An arginine bordering a patch of leucine, isoleucine and valine stands out in this glutamate-ringed site. It belongs to our target, a DNA-binding helix-turn-helix protein from Mycolicibacterium.

Target sequence: MATLAIDRLTEAEAARVASLEELKAILVDAENRDVKREEFSELFALSIRVLELDQESAAKLFKTSRPTISRWAAGLSAPHILGRPAVFRALRKVANDRLRQHTASVVDASA

Starting binder: NEESEKEMEKILEELKKGGKEALKKYDEAARTGKPNSEKEYEILRLFLRYFKYFRKGKRSEGEEKQEAIEKSAEILDELKKLLN

The predicted pose of the binder on its target:
């Protein structure tokens, strides 16, 4: 099923799906270990780029301000260490939702 | 040994600088309004792989550390070519 669905994607869609799968795997690992501030900011910054989250959307997702999102991505601050796994879990959920949307789109188009 | 580990940490710091510069170039290109593309997602996937091996290098010791550094450096070189 999944392999056949991927075969019907355009090259750009296949590349996006591949990047989302890679990000998801990295986030699963990150939410299950202690991620220090510098690594948090690097992963957070890459995540919002791959997920195409603007600052406003990210601020709503994490119930914080746009300047705080910017500071997290720049490594100038980070959420409390106890809150970092929840951030990664929320990002992983967004990645999953994006992947489900791609799968649903492909199925609808081929129906 | 200690000398080899110190040398590997020095290389990791240079890789960190290179990765930050590459990401800055990506952001500047994206800011010019270039559309989504296969190339853009390929670049982002390479950044994810680069990040993974860079961090594995930071966490590891000995041969595993050396291998992670080499992989991270190869990916960074490819990123630089794609972003030139």
């Amino acid at each position: 099923m999944a392999t056949l669905a991927i075969d019907r994607l355009t090259e750009a869609e296949a590349a996006r799906v591949a990047s989302l799968e890679e990000l998801k795997a990295i986030l699963v690992d990150a939410e299950n270990r202690d991620v220090k501030r510098e690594e948090f900011s690097e992963l957070f910054a890459l995540s919002i780029r791959v997920l195409e989250l603007d600052q406003e959307s990210a601020a709503k997702l994490f119930k914080t301000s746009r300047p705080t999102i910017s500071r997290w991505a720049a490594g100038l601050s980070a959420p409390h260490i106890l809150g970092r796994p929840a951030v990664f879990r929320a990002l992983r959920k967004v990645a999953n939702d994006r992947l489900r949307q791609h799968t649903a789109s492909v199925v609808d188009a081929s129906a | 040994n200690e000398e080899s580990e110190k040398e590997m940490e020095k290389i990791l710091e240079e890789l960190k600088k290179g990765g930050k510069e590459a990401l800055k170039k990506y952001d500047e290109a994206a800011r010019t309004g270039k559309p989504n593309s296969e190339k853009e997602y390929e670049i982002l996937r390479l950044f994810l792989r680069y990040f993974k091996y860079f961090r594995k290098g930071k966490r590891s010791e000995g041969e595993e550390k050396q291998e992670a550094i080499e992989k991270s450096a190869e990916i960074l070189d490819e990123l630089k070519k794609l972003l030139n």

All structures and binding outcomes here are computed, not measured. The binder's helix 2 lies across the patch, while helix 1 meets that arginine, target R49. Every change is to the binder, and each round builds on the current lead, initially the starting design.

Would you agree that L23->P + F51->M + R59->E is predicted to bind better than the current lead? Disagree; it does worse. The binder shifts, P23 loses target R49, and M51 keeps only target L43 from the ring's broad footprint. E59 has no steady partner. Lost packing and proline's strain on helix 1 are plausible causes.

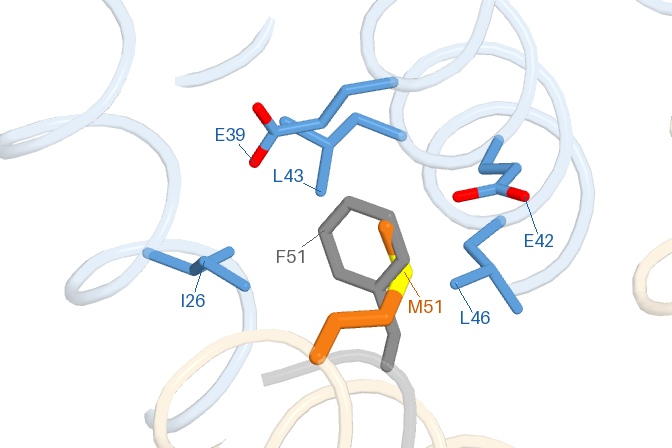
F51->M near target I26, L43 and L46, with the old side chain gray, the new orange and the target's residues blue. Only one of the repeated predictions is pictured each time, with dashes for its possible hydrogen bonds; some don't hold up in repeat predictions, and the text doesn't count them.

What is the predicted consequence of K16->R + R49->D + K52->F? Greatly reduced binding, with no reliable placement. Previously, K16 paired with target E38, while binder R49 and K52 met target E22. Replacing those last two with an acid and a ring probably suits the glutamate poorly.

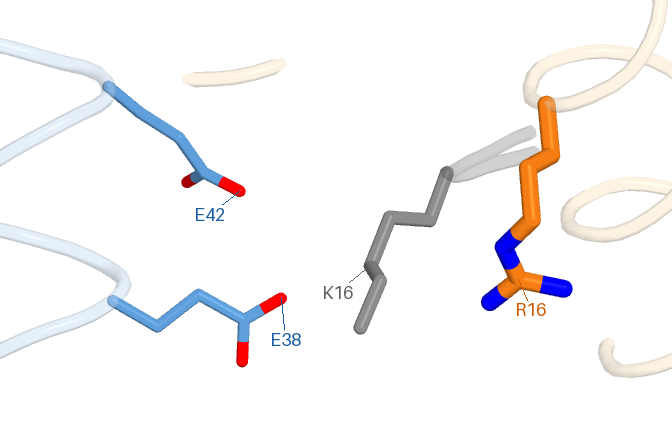
K16->R, overlaid on the earlier pose, near target E38 and E42.

How does Y41->H + L44->E + F47->W fare in the prediction? Far worse. The binder moves, and H41 only grazes target R16 and E52, former partners of the tyrosine. W47 still meets target L46. E44 loses target R49 and puts a charge against target V50, a likely penalty.

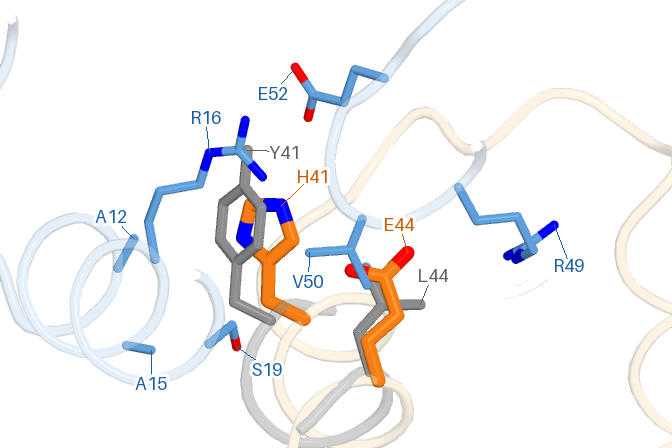
Y41->H + L44->E near target R16, R49, V50 and E52.

Is predicted binding enhanced by Y41->H + R49->T? No, it is essentially unaltered, so the lead stays. H41 preserves the tyrosine's contacts and adds a hydrogen bond to target S19, while T49 nearly lets go of target E22. Histidine's tolerance here suggests that the previous loss owes more to positions 44 or 47.

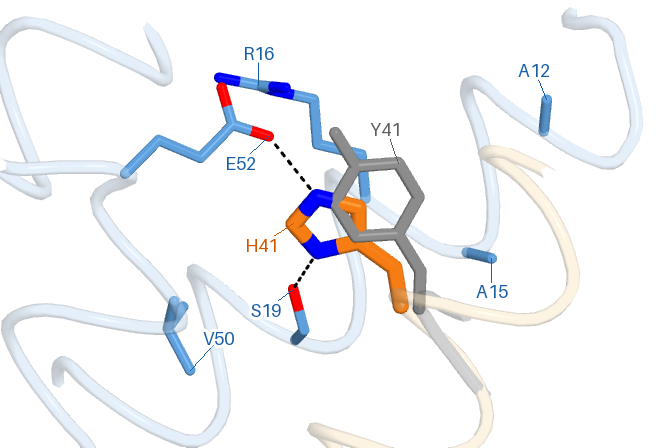
Y41->H near target A15, R16, S19 and E52.

Is K16->I + E40->D + R45->V predicted to be beneficial, detrimental or neutral? Beneficial, and all three carry forward. V45 replaces a long, charged side chain against target A18 and S19, perhaps fitting these small residues better. I16 gives up the salt bridge to target E38, and position 40 still lacks a steady contact. Binder N36 gains hydrogen bonds to target R49 and E52. No single change can claim the credit.

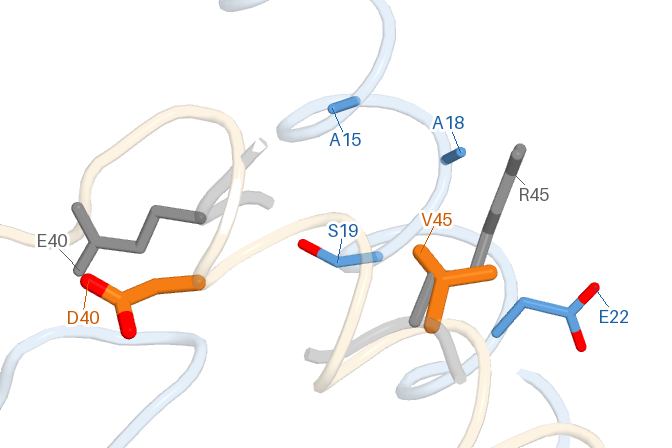
R45->V + E40->D, with target A18 and S19.

Would you agree that E38->R + L44->M + F47->W improves predicted binding? Disagree; it is far worse. R38 turns a repulsion with target E11 into a salt bridge, and M44 and W47 keep their partners, but binder N36 loses its hydrogen bonds. Tryptophan, present in a second large loss, may be too bulky beside target L46.

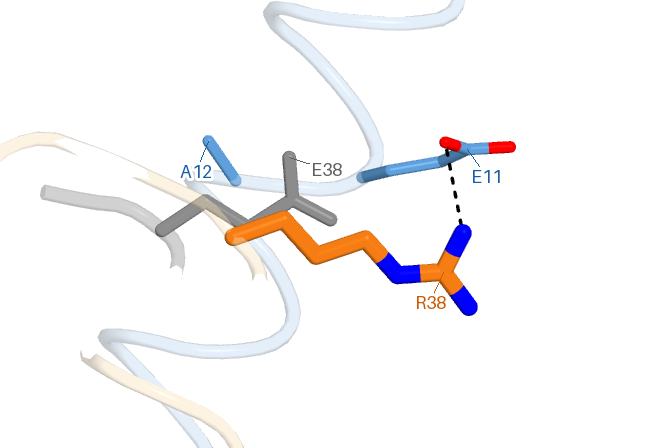
E38->R near target E11 and A12.

What does Y26->F + F51->N + R59->K do to modelled binding? It reduces it sharply, leaving the position uncertain. In the lead, binder Y26 rests on target R49, F51 on target E42 and L46, and R59 pairs with target D29. Trading a hydrophobic ring for small, polar asparagine seems the likeliest harm.

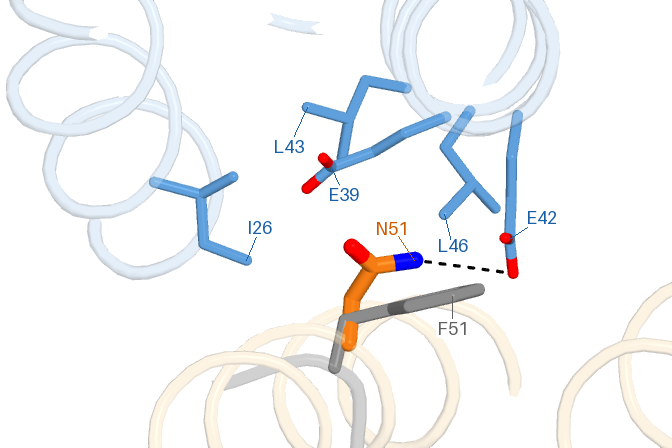
F51->N near target I26, E42 and L46.

How is A30->Q + L48->Y + R55->F expected to fare? Far worse, with no convincing complex. A30 only brushes target R49 in the lead, and R55 pairs with target D29. L48 nestles among target L23, I26 and L46, where tyrosine may not fit.

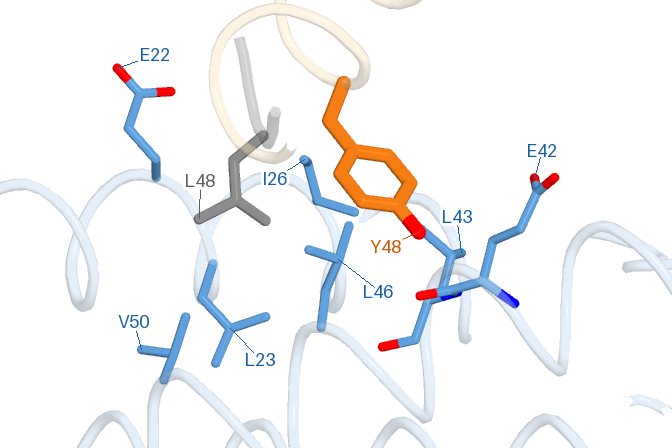
L48->Y, overlaid on the earlier pose, near target L23, I26 and L46.

Does R55->N + R59->Q enhance predicted binding? No, it diminishes it. Both arginines give up salt bridges to target D29, though their repulsion with target R33 goes too. N55 hydrogen-bonds to target E39, and Q59 hardly reaches R33. These mixed effects leave the cause unclear.

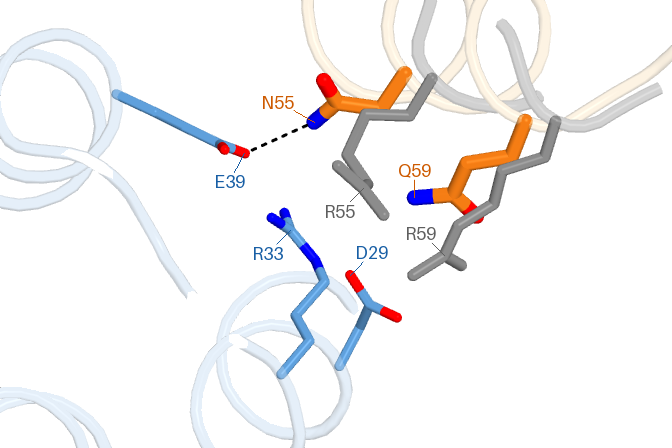
R55->N + R59->Q near target D29, R33 and E39.

In the prediction, is L48->W + R59->Q beneficial, detrimental or neutral? Strongly detrimental, with no dependable binding position. Glutamine at 59 cannot form the salt bridge to target D29, but it also appears in the preceding, milder loss. That points to tryptophan overfilling leucine's place in the patch.

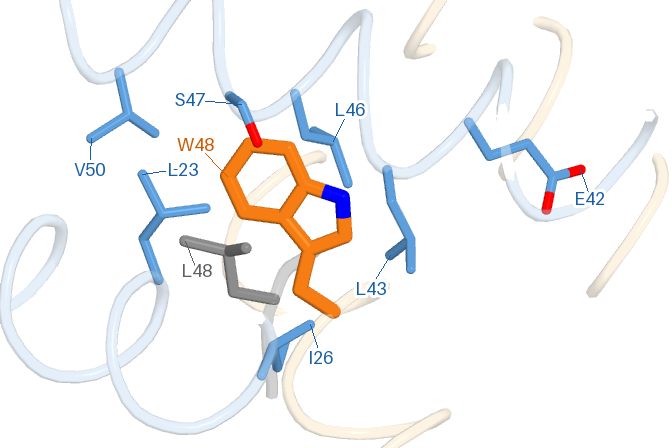
L48->W, overlaid on the earlier pose, near target L23, I26 and L46.

Would you agree that N36->P + E38->A + R55->S is a better predicted binder? Agree, and it becomes the current lead. A38 still touches target E11 and A12, without the opposing acid. S55 trades the bridge to target D29 for hydrogen bonds to target R33 and E39. P36 sheds the loop's hydrogen bonds, while binder F51 regains target I26 and E39. Relief of repulsion at both ends of helix 2 may explain the gain.

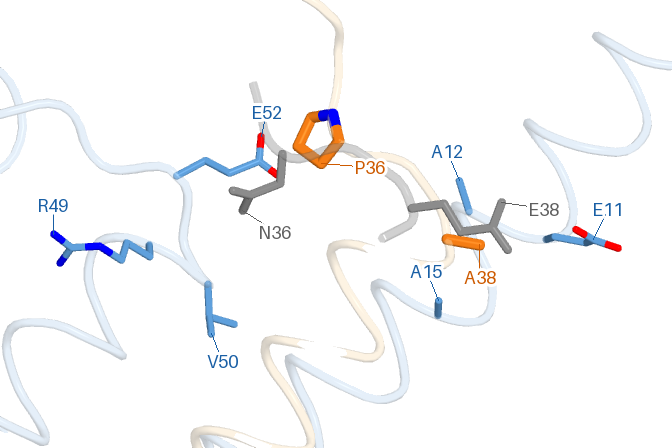
E38->A + N36->P near target E11, A12 and E52.

What follows for predicted binding from L48->Q + F51->M + R59->K? A steep reduction, with no trustworthy placement. Binder L48 and F51 together cover target I26 and L46 in the lead, so a polar amide and a flexible chain probably cover them poorly. Lysine at least keeps the charge facing target D29.

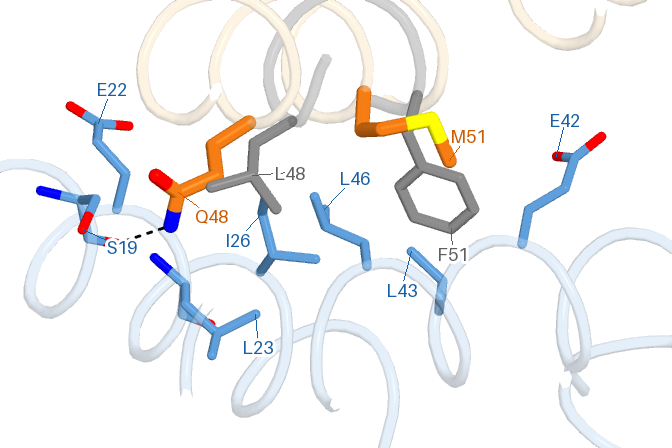
L48->Q + F51->M near target L23, I26 and L46.

How does Y41->R + L44->R fare in the model? Far worse. R41 loses target R16 and the hydrogen bond to target E52, lying instead on target A12 and A15. R44 keeps target V50 but loses target R49. New positive charges may be unwelcome near the target's own arginines.

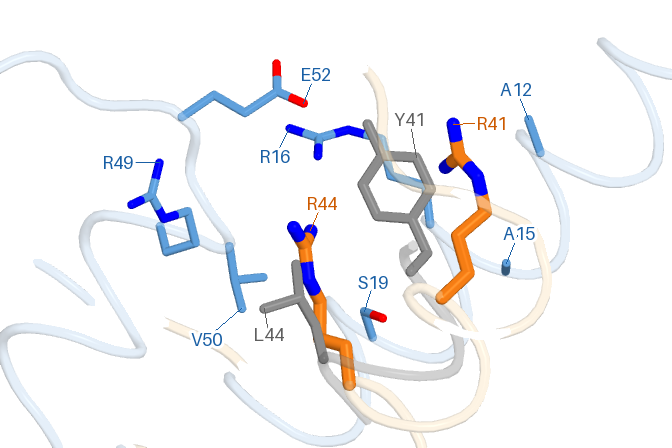
Y41->R + L44->R near target R16, R49 and V50.

Is modelled binding enhanced by I16->K + L23->I? Yes, and both carry forward. Where isoleucine scarcely reached the target, the restored K16 forms a salt bridge with target E38. I23 keeps target R49 but loses target L46, and binder Y26 returns to R49. The recovered charge pair plausibly helps, though it is not tested alone.

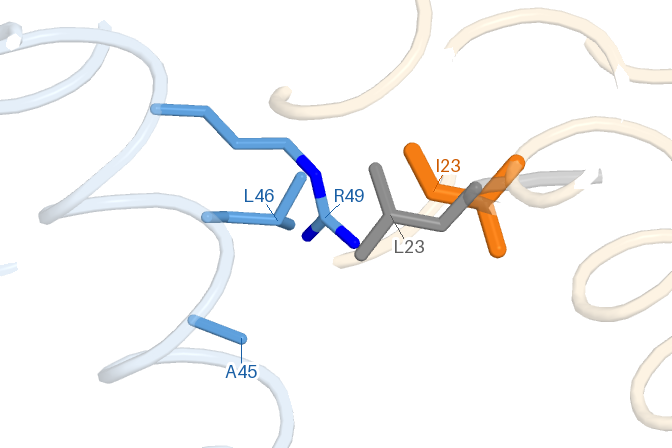
L23->I near target L46 and R49.

Is I23->D + A38->V + L48->F computed to be beneficial, detrimental or neutral? Heavily detrimental, and the model cannot place it reliably. Aspartate replaces hydrophobic packing on target R49, valine adds bulk by target E11 and A12, and another ring at 48 may crowd the patch.

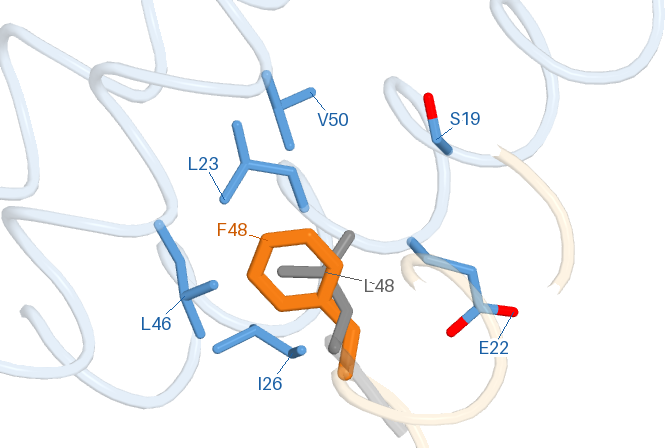
L48->F near target L23, I26, L46 and V50.

Would you agree that D27->N + F47->H + S55->T strengthens predicted binding? Disagree; it is far worse. N27 reduces the salt bridge with target R49 to a hydrogen bond, and T55 touches target E39 without serine's hydrogen bond. H47 offers target L46 a more polar ring. Each could contribute, despite new salt bridges elsewhere.

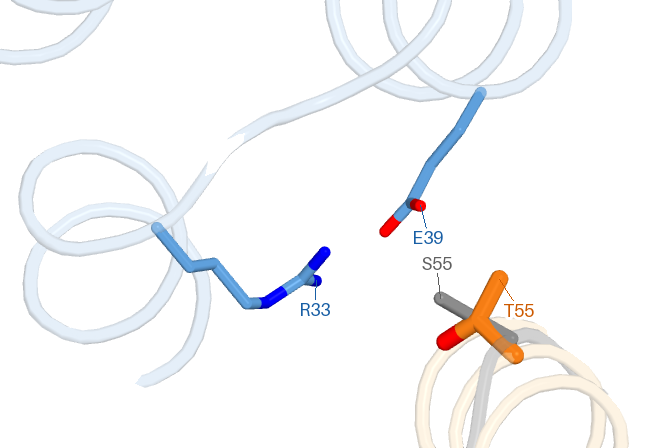
S55->T near target R33 and E39.

What is the expected effect of E42->R + L44->Q + L48->I? Much reduced binding. Binder position 42, previously only near target A15, gains a salt bridge to target E11, and I48 keeps all of leucine's partners. Q44 leaves target R49 and hydrogen-bonds to target S19. Polarity beside target V50 may be costly, as may isoleucine's different shape.

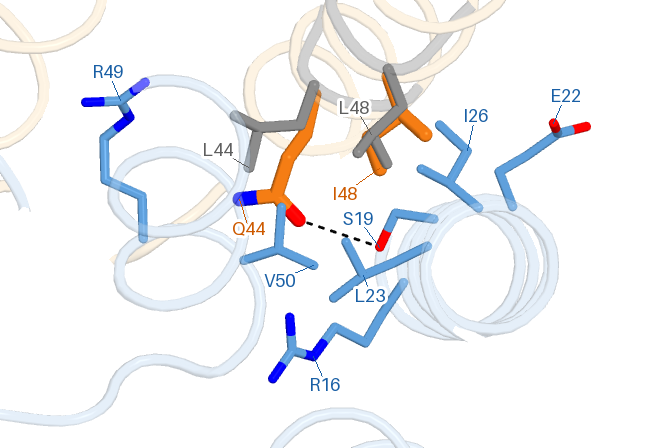
L48->I + L44->Q near target S19, I26 and V50.

How does D27->E + A38->D + R49->N fare in the prediction? Far worse, with no credible arrangement. E27 lengthens the acid that pairs with target R49, and N49 cannot form a salt bridge with target E22. D38 returns negative charge beside target E11, which probably repels it.

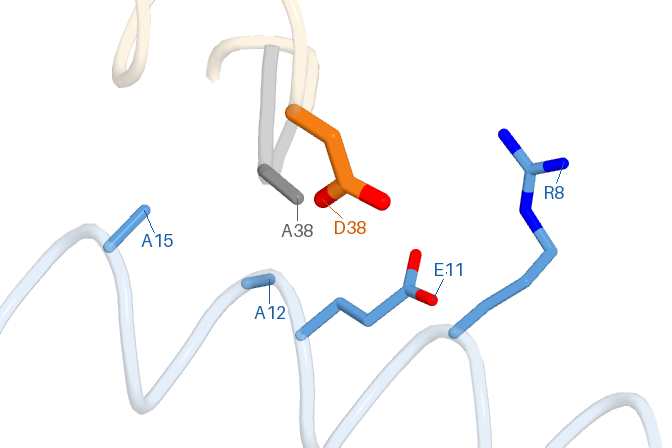
A38->D near target R8, E11 and A12.

The best design overall is the lead reached with I16->K + L23->I, predicted to bind far better than the start through a confidently modelled interface. Its net changes are L23->I + N36->P + E38->A + E40->D + R45->V + R55->S.

Final binder: NEESEKEMEKILEELKKGGKEAIKKYDEAARTGKPPSAKDYEILVLFLRYFKYFSKGKRSEGEEKQEAIEKSAEILDELKKLLN

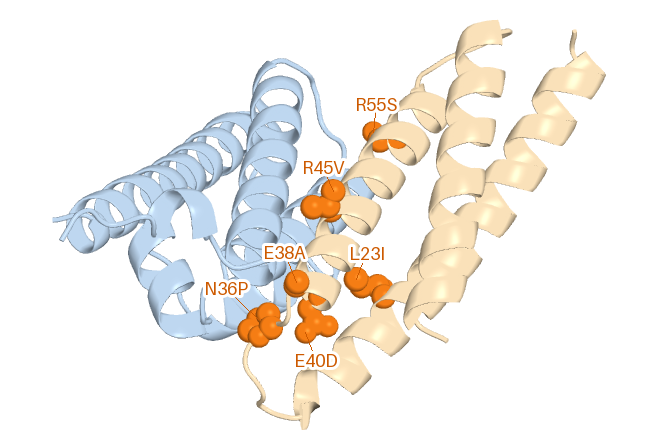
The final complex, with the target pale blue, the binder pale orange and side chains differing from the start as orange spheres.

For this target, the predictions favor a hydrophobic core of binder L44, F47, L48 and F51 over target L23, I26, L43, L46 and V50. Every variant altering that core does worse, though always with other changes present. Beside it, binder position 41 suits tyrosine or histidine, reaching target E52. Small side chains are favored nearby: alanine at 38 by target E11, valine at 45 on target A18 and S19, and serine at 55 by target E39.

At the rim, the favored design pairs binder K16 with target E38, binder R49 and K52 with target E22, and binder D27 with target R49, which binder I23 and Y26 also cushion. The predictions argue against rings at 48, tryptophan at 47, polar or charged residues at 44, and acids facing target E11. An added salt bridge does not appear to make up for a disturbed core.